Substitutions in a minibinder against bacterial ribonuclease HII

The surface of ribonuclease HII covered by the binder combined hydrophobic helix faces, an exposed strand edge and a rim of polar and aromatic side chains. All structures and binding effects described here came from computation, not measurement.

Target sequence: MIAGIDEAGRGALAGPVVAACVMFIEDSRENNTYIDSKKLSKKKRQFLFNKLTDSNAIIKWSLINHKIIDKINILNATLKAMSNCIKKLPIVPNKIIIDGNKTPIIENMHIEACINGDNLINEISAASIIAKVIRDTIMTKYQYYFPNFNFKKHKGYATKEHYLELSKYGPCKIHRKTFNLNFQLPLF

Starting 66-residue minibinder: MEILPKGIIRQFLIQFIKSGSNLDLSDEEKKEIIEKIKKLKKPEDFDKAFDEIFDSLADLFWLSDD

The two are predicted to dock like this:
């Protein structure tokens, strides 16, 4: 039994990083339902999120907010979010596979990294969907609290619109103050 | 407020509570919240429930600090 882990929001200028972990109990060799999910439309991603919610899959998510990210850096915050998911699993998997090239170290757990794992391993692809939908929904809610920033659209990422907002209003409460928030002029 | 379709909001709220690892909620508390979510009917009630959940977790989201 394999657990797959992925995160969302590592590169954003604002808001949390979210990690998710997925284990399938009744998985089959023909079940590649979630593979290639990162190229999906928002509508298709939501459909798969609902399918996961209605399944018997074991699902965990955790977030680490911007204050902690600034305190321990984004790498350690991401690893901490992943560790929070693993520690709450009700069953110890034979192997945990994490998208990327860095893993937390947890006693008595077999943890491996898999570059591009969200395209290769169904459990990681499912975790990517969970992390993305959870984080995007949180960022959409943040727009209500911080209306000067279009968090609903850019999700806190370093878009041209977001840098223009930062230039005009300065950072808001949920901006990651240790990140480079300075606007780079679009000479193009 | 009508950012999310009604069916999506219900499924999101259920998954949010059920699978959240650092919400500091017991299994019984999660079950009670999920049963309340399942009984919601009106679109505005889902938005209100999400607001209540989001506000109750203010330390996690860092909304009520300062």
């Amino acid at each position: 039994m394999i657990a797959g882990i992925d995160e969302a929001g590592r590169g954003a200028l604002a808001g949390p990083v979210v990690a998710a972990c997925v284990m399938f109990i009744e998985d089959s060799r023909e079940n590649n339902t979630y593979i290639d999910s990162k190229k999906l439309s928002k509508k298709k991603r939501q459909f798969l999120f609902n399918k996961l919610t209605d399944s018997n899959a074991i699902i965990k998510w955790s977030l680490i907010n911007h204050k902690i990210i600034d305190k321990i850096n984004i790498l350690n915050a991401t690893l901490k979010a992943m560790s929070n998911c693993i520690k709450k699993l009700p069953i110890v998997p034979n192997k945990i596979i994490i998208d990327g090239n860095k893993t937390p170290i947890i006693e008595n757990m077999h943890i491996e990294a898999c570059i591009n794992g969200d395209n290769l391993i169904n459990e990681i692809s499912a975790a990517s969907i969970i992390a993305k939908v959870i984080r995007d929904t949180i960022m959409t809610k943040y727009q209500y609290y911080f209306p000067n920033f279009n968090f609903k659209k850019h999700k806190g990422y370093a878009t041209k619109e977001h840098y223009l907002e930062l230039s005009k209003y300065g950072p808001c409460k949920i901006h990651r103050k240790t990140f480079n928030l300075n606007f780079q002029l679009p000479l193009f | 407020m009508e950012i999310l379709p009604k069916g999506i909001i219900r499924q999101f709220l259920i998954q949010f509570i059920k699978s959240g690892s650092n919400l500091d909620l017991s299994d019984e508390e999660k079950k009670e919240i999920i049963e309340k979510i399942k009984k919601l009917k009106k679109p505005e009630d889902f938005d209100k429930a999400f607001d209540e959940i989001f506000d109750s977790l203010a330390d996690l989201f860092w909304l009520s600090d300062d």

Each candidate was made from the baseline, the best design up to that point. Residues belong to the binder unless marked as the target's.

Candidate 1 carried F12->H in helix 1, where F12 lay against target F49, V133, I134 and T137. Its predicted binding was far weaker than the baseline's. No reliable pose emerged, probably because polar histidine suited this hydrophobic patch poorly.

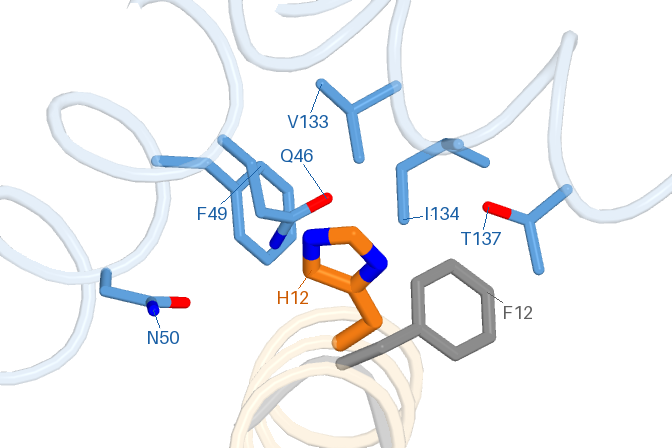
F12->H on the baseline pose near target F49 and I134, with the old side chain gray, the new orange and target residues blue. Only one of the repeated predictions is pictured each time, with dashes for its possible hydrogen bonds; the description keeps to bonds found in a majority of the models.

Candidate 2 combined M1->R, D55->N, L60->F and F61->T. M1 lacked steady contacts, D55 hydrogen-bonded to target Y145, and L60 and F61 in helix 4 covered target L63. Modelled binding trailed the baseline's by far. The binder could not be placed confidently; losing the F61 ring was one plausible cause.

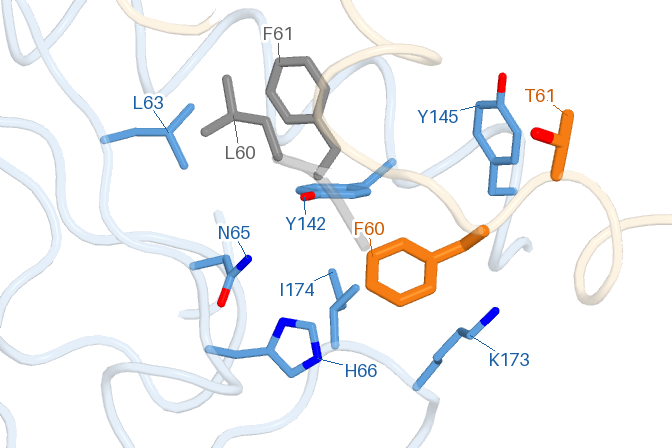
L60->F and F61->T on the baseline pose near target L63, N65 and Y142.

Candidate 3 paired N22->D with F50->Y. Loop residue N22 hydrogen-bonded to the target's S62 and L63 backbone, while F50 touched target T137 and K141. Computed binding paralleled the baseline's, and the pair was not kept. Both residues preserved these contacts, and Y50 added a hydrogen bond to the target's T137 backbone without evident benefit.

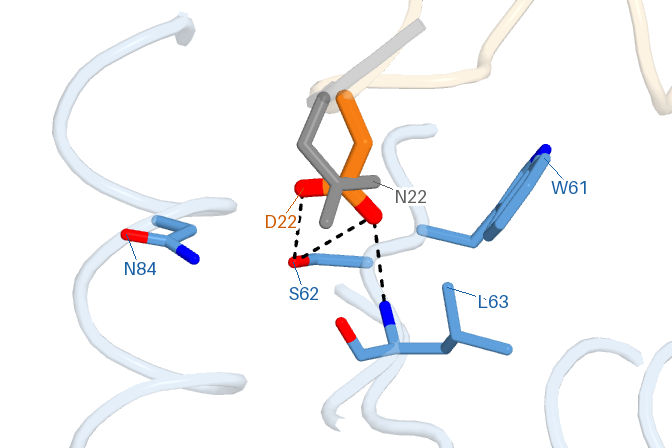
N22->D beside target S62 and L63.

Candidate 4 carried I8->F, G20->S, N22->Q and D66->H. I8 touched target Q46, N22 held the strand edge, and G20 and D66 grazed target W61 and K173, respectively. Predicted binding was weaker than in the baseline. F8 reached target F49 and V133, but target W61 lost its side-chain hydrogen bond with S19 and its contact with L23, suggesting that larger loop residues disturbed the fit.

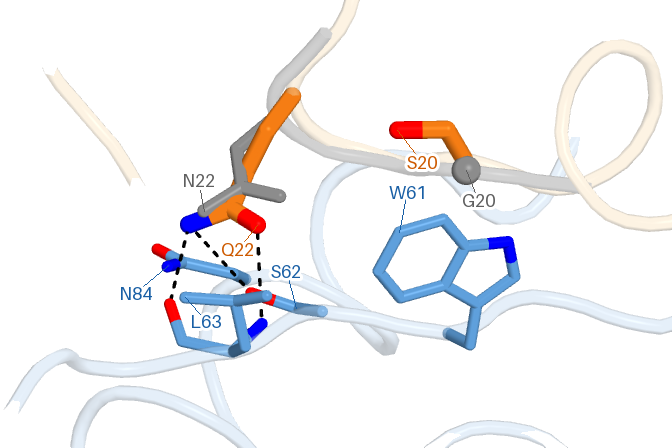
N22->Q and G20->S beside target W61, S62 and L63.

Candidate 5 introduced G20->F in the loop after helix 1, where glycine skimmed target W61. Expected binding fell far behind the baseline's. No dependable pose was found; the turn may have needed glycine's small size or backbone freedom.

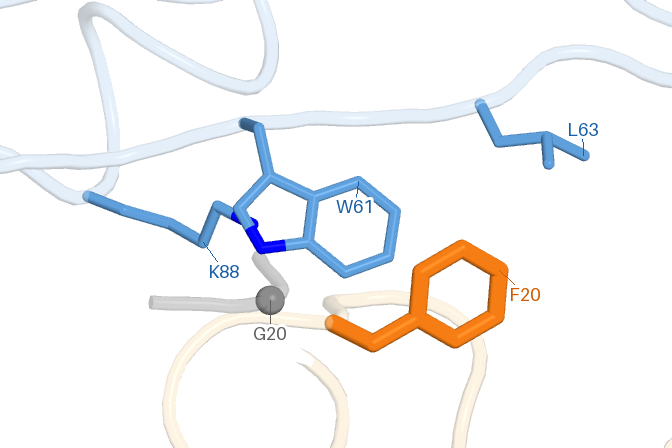
G20->F near target W61, L63 and K88.

Candidate 6 joined F12->W, on the hydrophobic patch, with D65->Q, where aspartate brushed target K173. It greatly underperformed the baseline in modelled binding. Its placement was uncertain. Together with the histidine result, this suggested a site fitted to phenylalanine, although tryptophan was not tested alone.

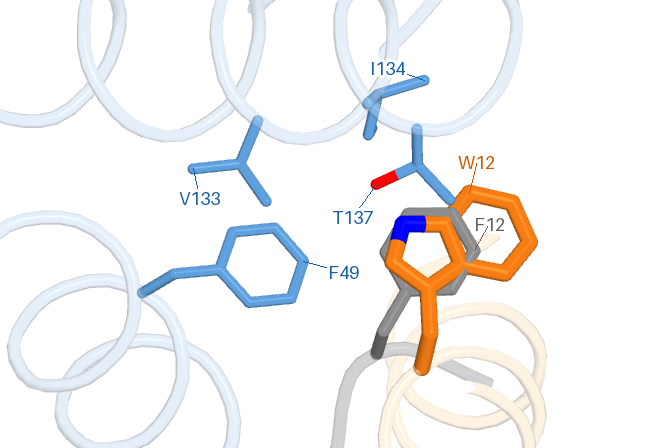
F12->W among target F49, V133, I134 and T137.

Candidate 7 combined F16->Y, F54->G, F61->Y and D66->N. F16 contacted target W61, I134 and I138; F54, target K141, Y142 and Y145; and F61, target L63 and I138. D66 was peripheral. Computed binding was much weaker than the baseline's. No pose was trustworthy, perhaps because hydroxyls entered nonpolar sites or glycine destabilized helix 3.

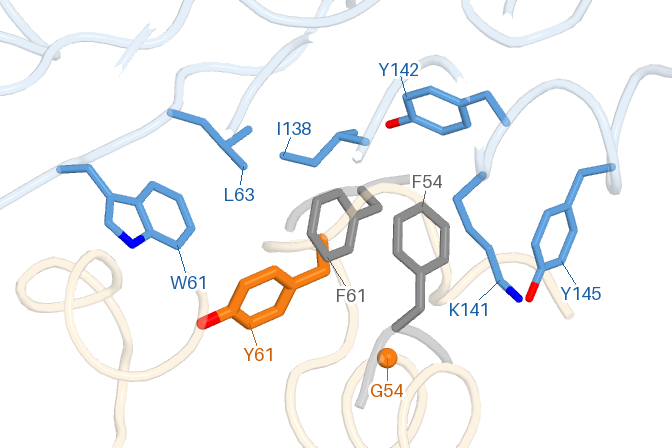
F61->Y and F54->G on the baseline pose near target L63, I138 and Y142.

Candidate 8 made N22->D alone, where asparagine bonded to the target's S62 and L63 backbone. Predicted binding surpassed the baseline's, and the substitution was carried forward. D22 kept those bonds, while I14, Q15 and S19 gained contacts with target T53, I130 and K60, respectively, and S19 lost a hydrogen bond to target W61. Aspartate may have been the better hydrogen-bond acceptor, an advantage that F50->Y had apparently offset.

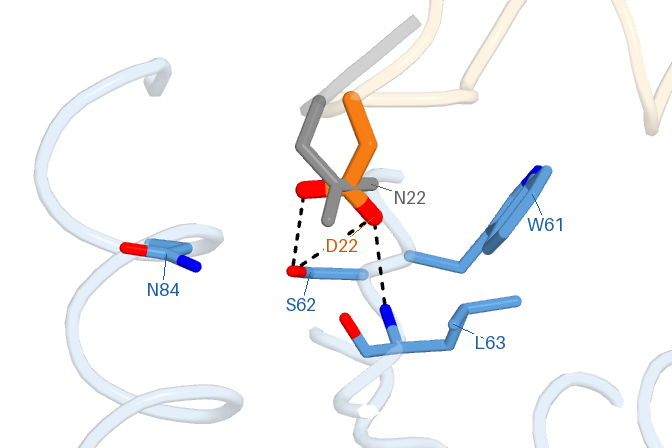
N22->D with target W61, S62, L63 and N84.

Candidate 9 carried Q11->R in helix 1, where glutamine touched target N50 and hydrogen-bonded with target T53 and D54. Its modelled binding underperformed the new baseline's. Arginine formed a salt bridge with target D54 but lost the bond to target T53. An exposed charge pair may have been poor compensation.

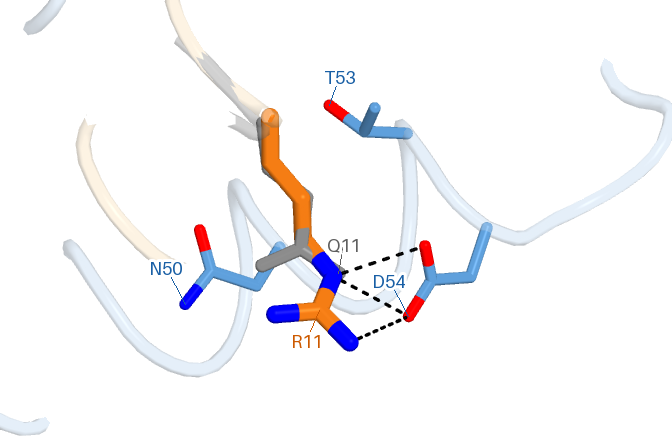
Q11->R beside target N50, T53 and D54.

Candidate 10 introduced W62->F in helix 4, where tryptophan rested on target H66, K67 and K173. Expected binding was weaker than in the baseline. The smaller ring moved to target Y142, Y145, F146 and I174, an exchange that by itself apparently did not repay the lost contacts.

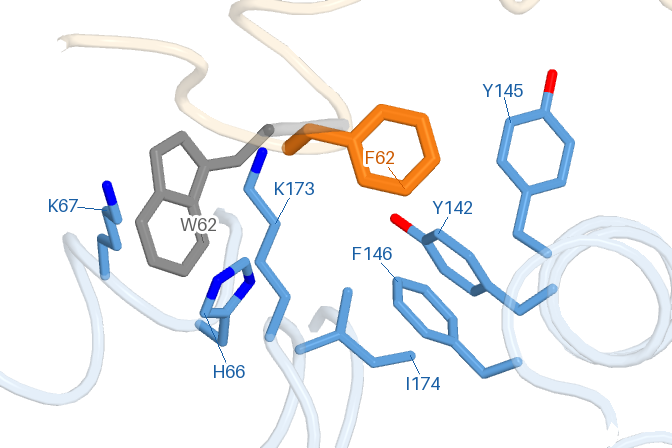
W62->F among target H66, K67, Y142 and F146.

Candidate 11 combined D22->N, F54->L, D55->M and W62->F. D22 had held the strand edge, F54 and D55 had met target Y145, and W62 had covered target H66 and K67. Computed binding lagged far behind the baseline's. The pose shifted, N22 and F62 had no stable contacts, and M55 touched target Y145 without hydrogen bonding. Losing both aspartates may have loosened the binder's anchoring.

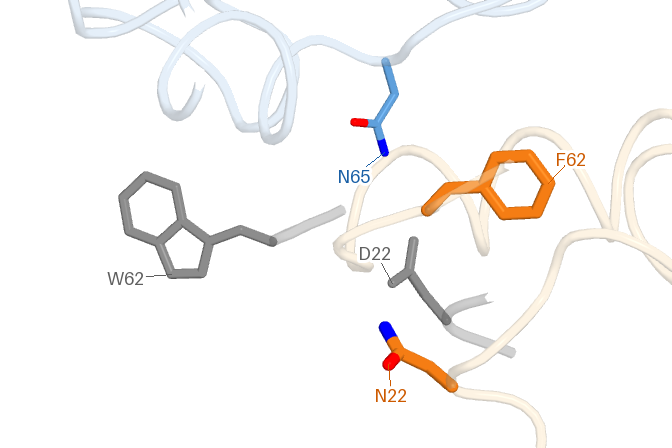
W62->F and D22->N with target N65, the old binder overlaid on the new pose.

Candidate 12 carried I8->N, D51->S, W62->F and L63->G. I8 touched target Q46, D51 formed a salt bridge with target K141, W62 lay on target H66 and K67, and binder L63 covered target Y142 and Y145. It outperformed the baseline in predicted binding, and all four substitutions were retained. N8 and S51 hydrogen-bonded to target N50 and K141, respectively, and D65 paired with target K67. F62 settled on target Y142, Y145, F146 and K173. Glycine may have cleared room for that ring, although the credit could not be assigned.

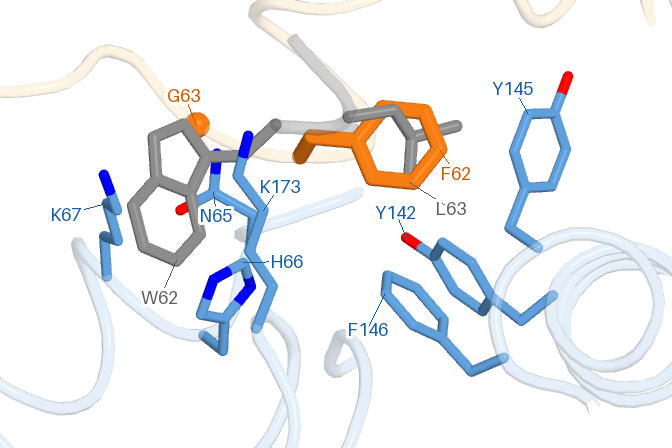
W62->F and L63->G near target K67, Y142, Y145 and F146.

Candidate 13 paired L23->E with F54->Y. L23 leaned on target W61, and F54 on target I138, K141, Y142 and Y145. Modelled binding was far weaker than in the updated baseline. Y54 added a hydrogen bond to the target's I138 backbone, but E23 disengaged and helix 1 lost its hydrogen bonds to target N50. Removing nonpolar packing or burying a hydroxyl could have been responsible.

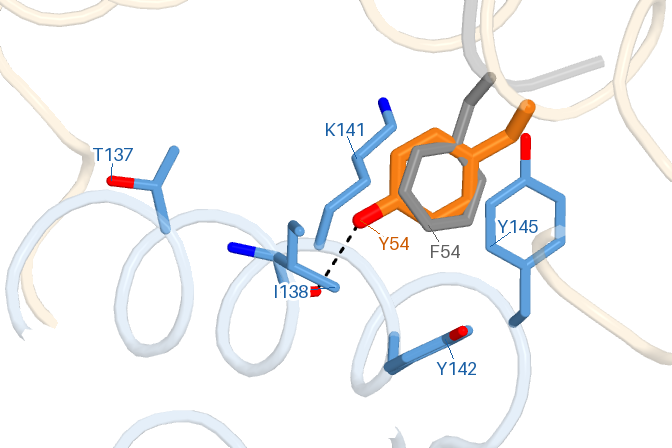
F54->Y beside target I138, K141, Y142 and Y145.

Candidate 14 combined E2->P, N8->I, K18->F and F61->Y. E2 grazed target K152, N8 and K18 hydrogen-bonded to target N50 and T53, respectively, and F61 contacted target L63, I138 and Y142. Expected binding trailed the baseline's widely. The pose was unresolved, as with the earlier candidate containing F61->Y, casting suspicion on that hydroxyl without isolating it.

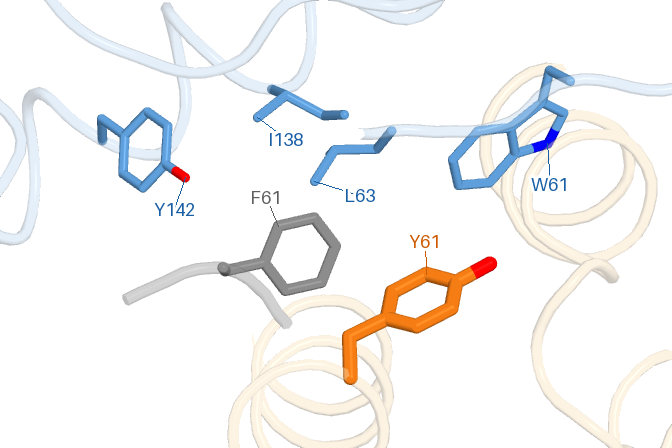
F61->Y on the baseline pose near target L63, I138 and Y142.

Candidate 15 made S51->Y in helix 3, where serine hydrogen-bonded to target K141. It underperformed the baseline in computed binding. Tyrosine lay against target K141, Y144 and Y145, but I14 and Q15 lost interactions with target T53, suggesting that the added bulk unsettled helix 1.

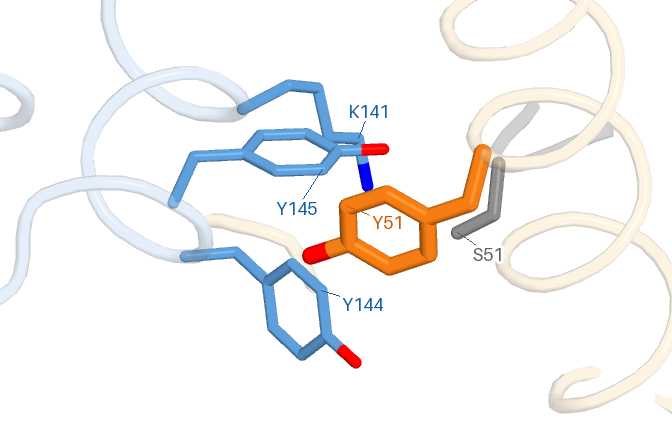
S51->Y beside target K141, Y144 and Y145.

Candidate 16 joined A49->I and F54->L in helix 3. A49 made no lasting contact, whereas F54 touched target I138, K141, Y142 and Y145. Predicted binding was stronger than the baseline's, and both substitutions were kept. L54 touched only target K141, which gained a salt bridge with D47, and L4 reached target T137, while helix 4 lost some packing. The contacts did not clearly explain the gain; repacking within the binder may have contributed.

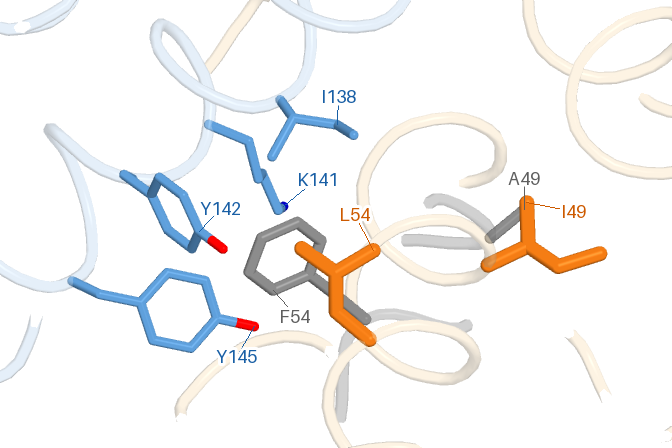
F54->L and A49->I with target I138, K141, Y142 and Y145.

Candidate 17 paired Q15->M with E44->K. Q15 hydrogen-bonded to target T53 and touched target F49, I59 and I130; E44 had no steady partner. Modelled binding resembled that of the baseline, which was retained. M15 lay against target F49, T53 and I134, and a new hydrogen bond from Q11 to target T53 perhaps replaced the lost one.

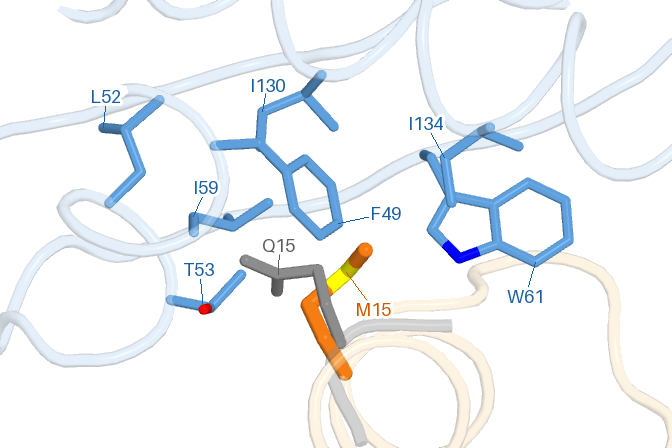
Q15->M among target F49, T53, I59 and I134.

The best design overall was candidate 16, predicted to bind far better than the start through a confidently modelled interface. It carried I8->N, N22->D, A49->I, D51->S, F54->L, W62->F and L63->G.

Final sequence: MEILPKGNIRQFLIQFIKSGSDLDLSDEEKKEIIEKIKKLKKPEDFDKIFSEILDSLADLFFGSDD

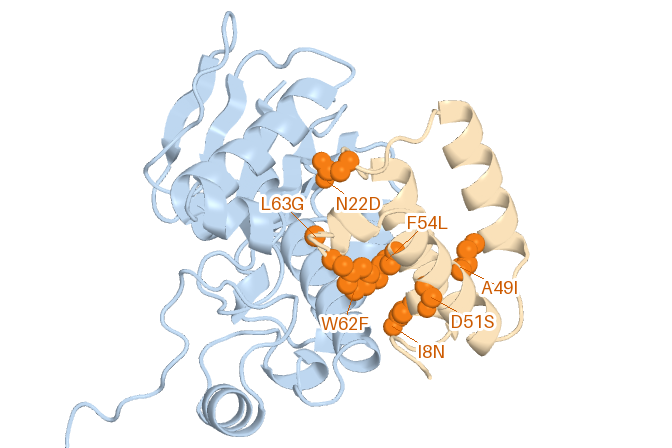
The final complex, with the target pale blue, the binder pale orange and substituted side chains as orange spheres.

The predictions favored a nonpolar centre, with F12 on target F49, V133 and I134, F16 on target W61 and I138, and F61 on target L63. Along the target's strand edge, they favored a loop with small G20, backbone pairing by S19 and S21, a short carboxylate at position 22 and hydrophobic L23. At the rim, the best design placed neutral amides near target N50, small polar or acidic residues near target K141 and Y145, and leucine at position 54 together with I49. Phenylalanine at position 62 was favored only in a combination that included G63. The predictions argued against replacing F12, adding bulk at positions 20 or 51, placing arginine at 11 and, less certainly, converting interface phenylalanines to tyrosine.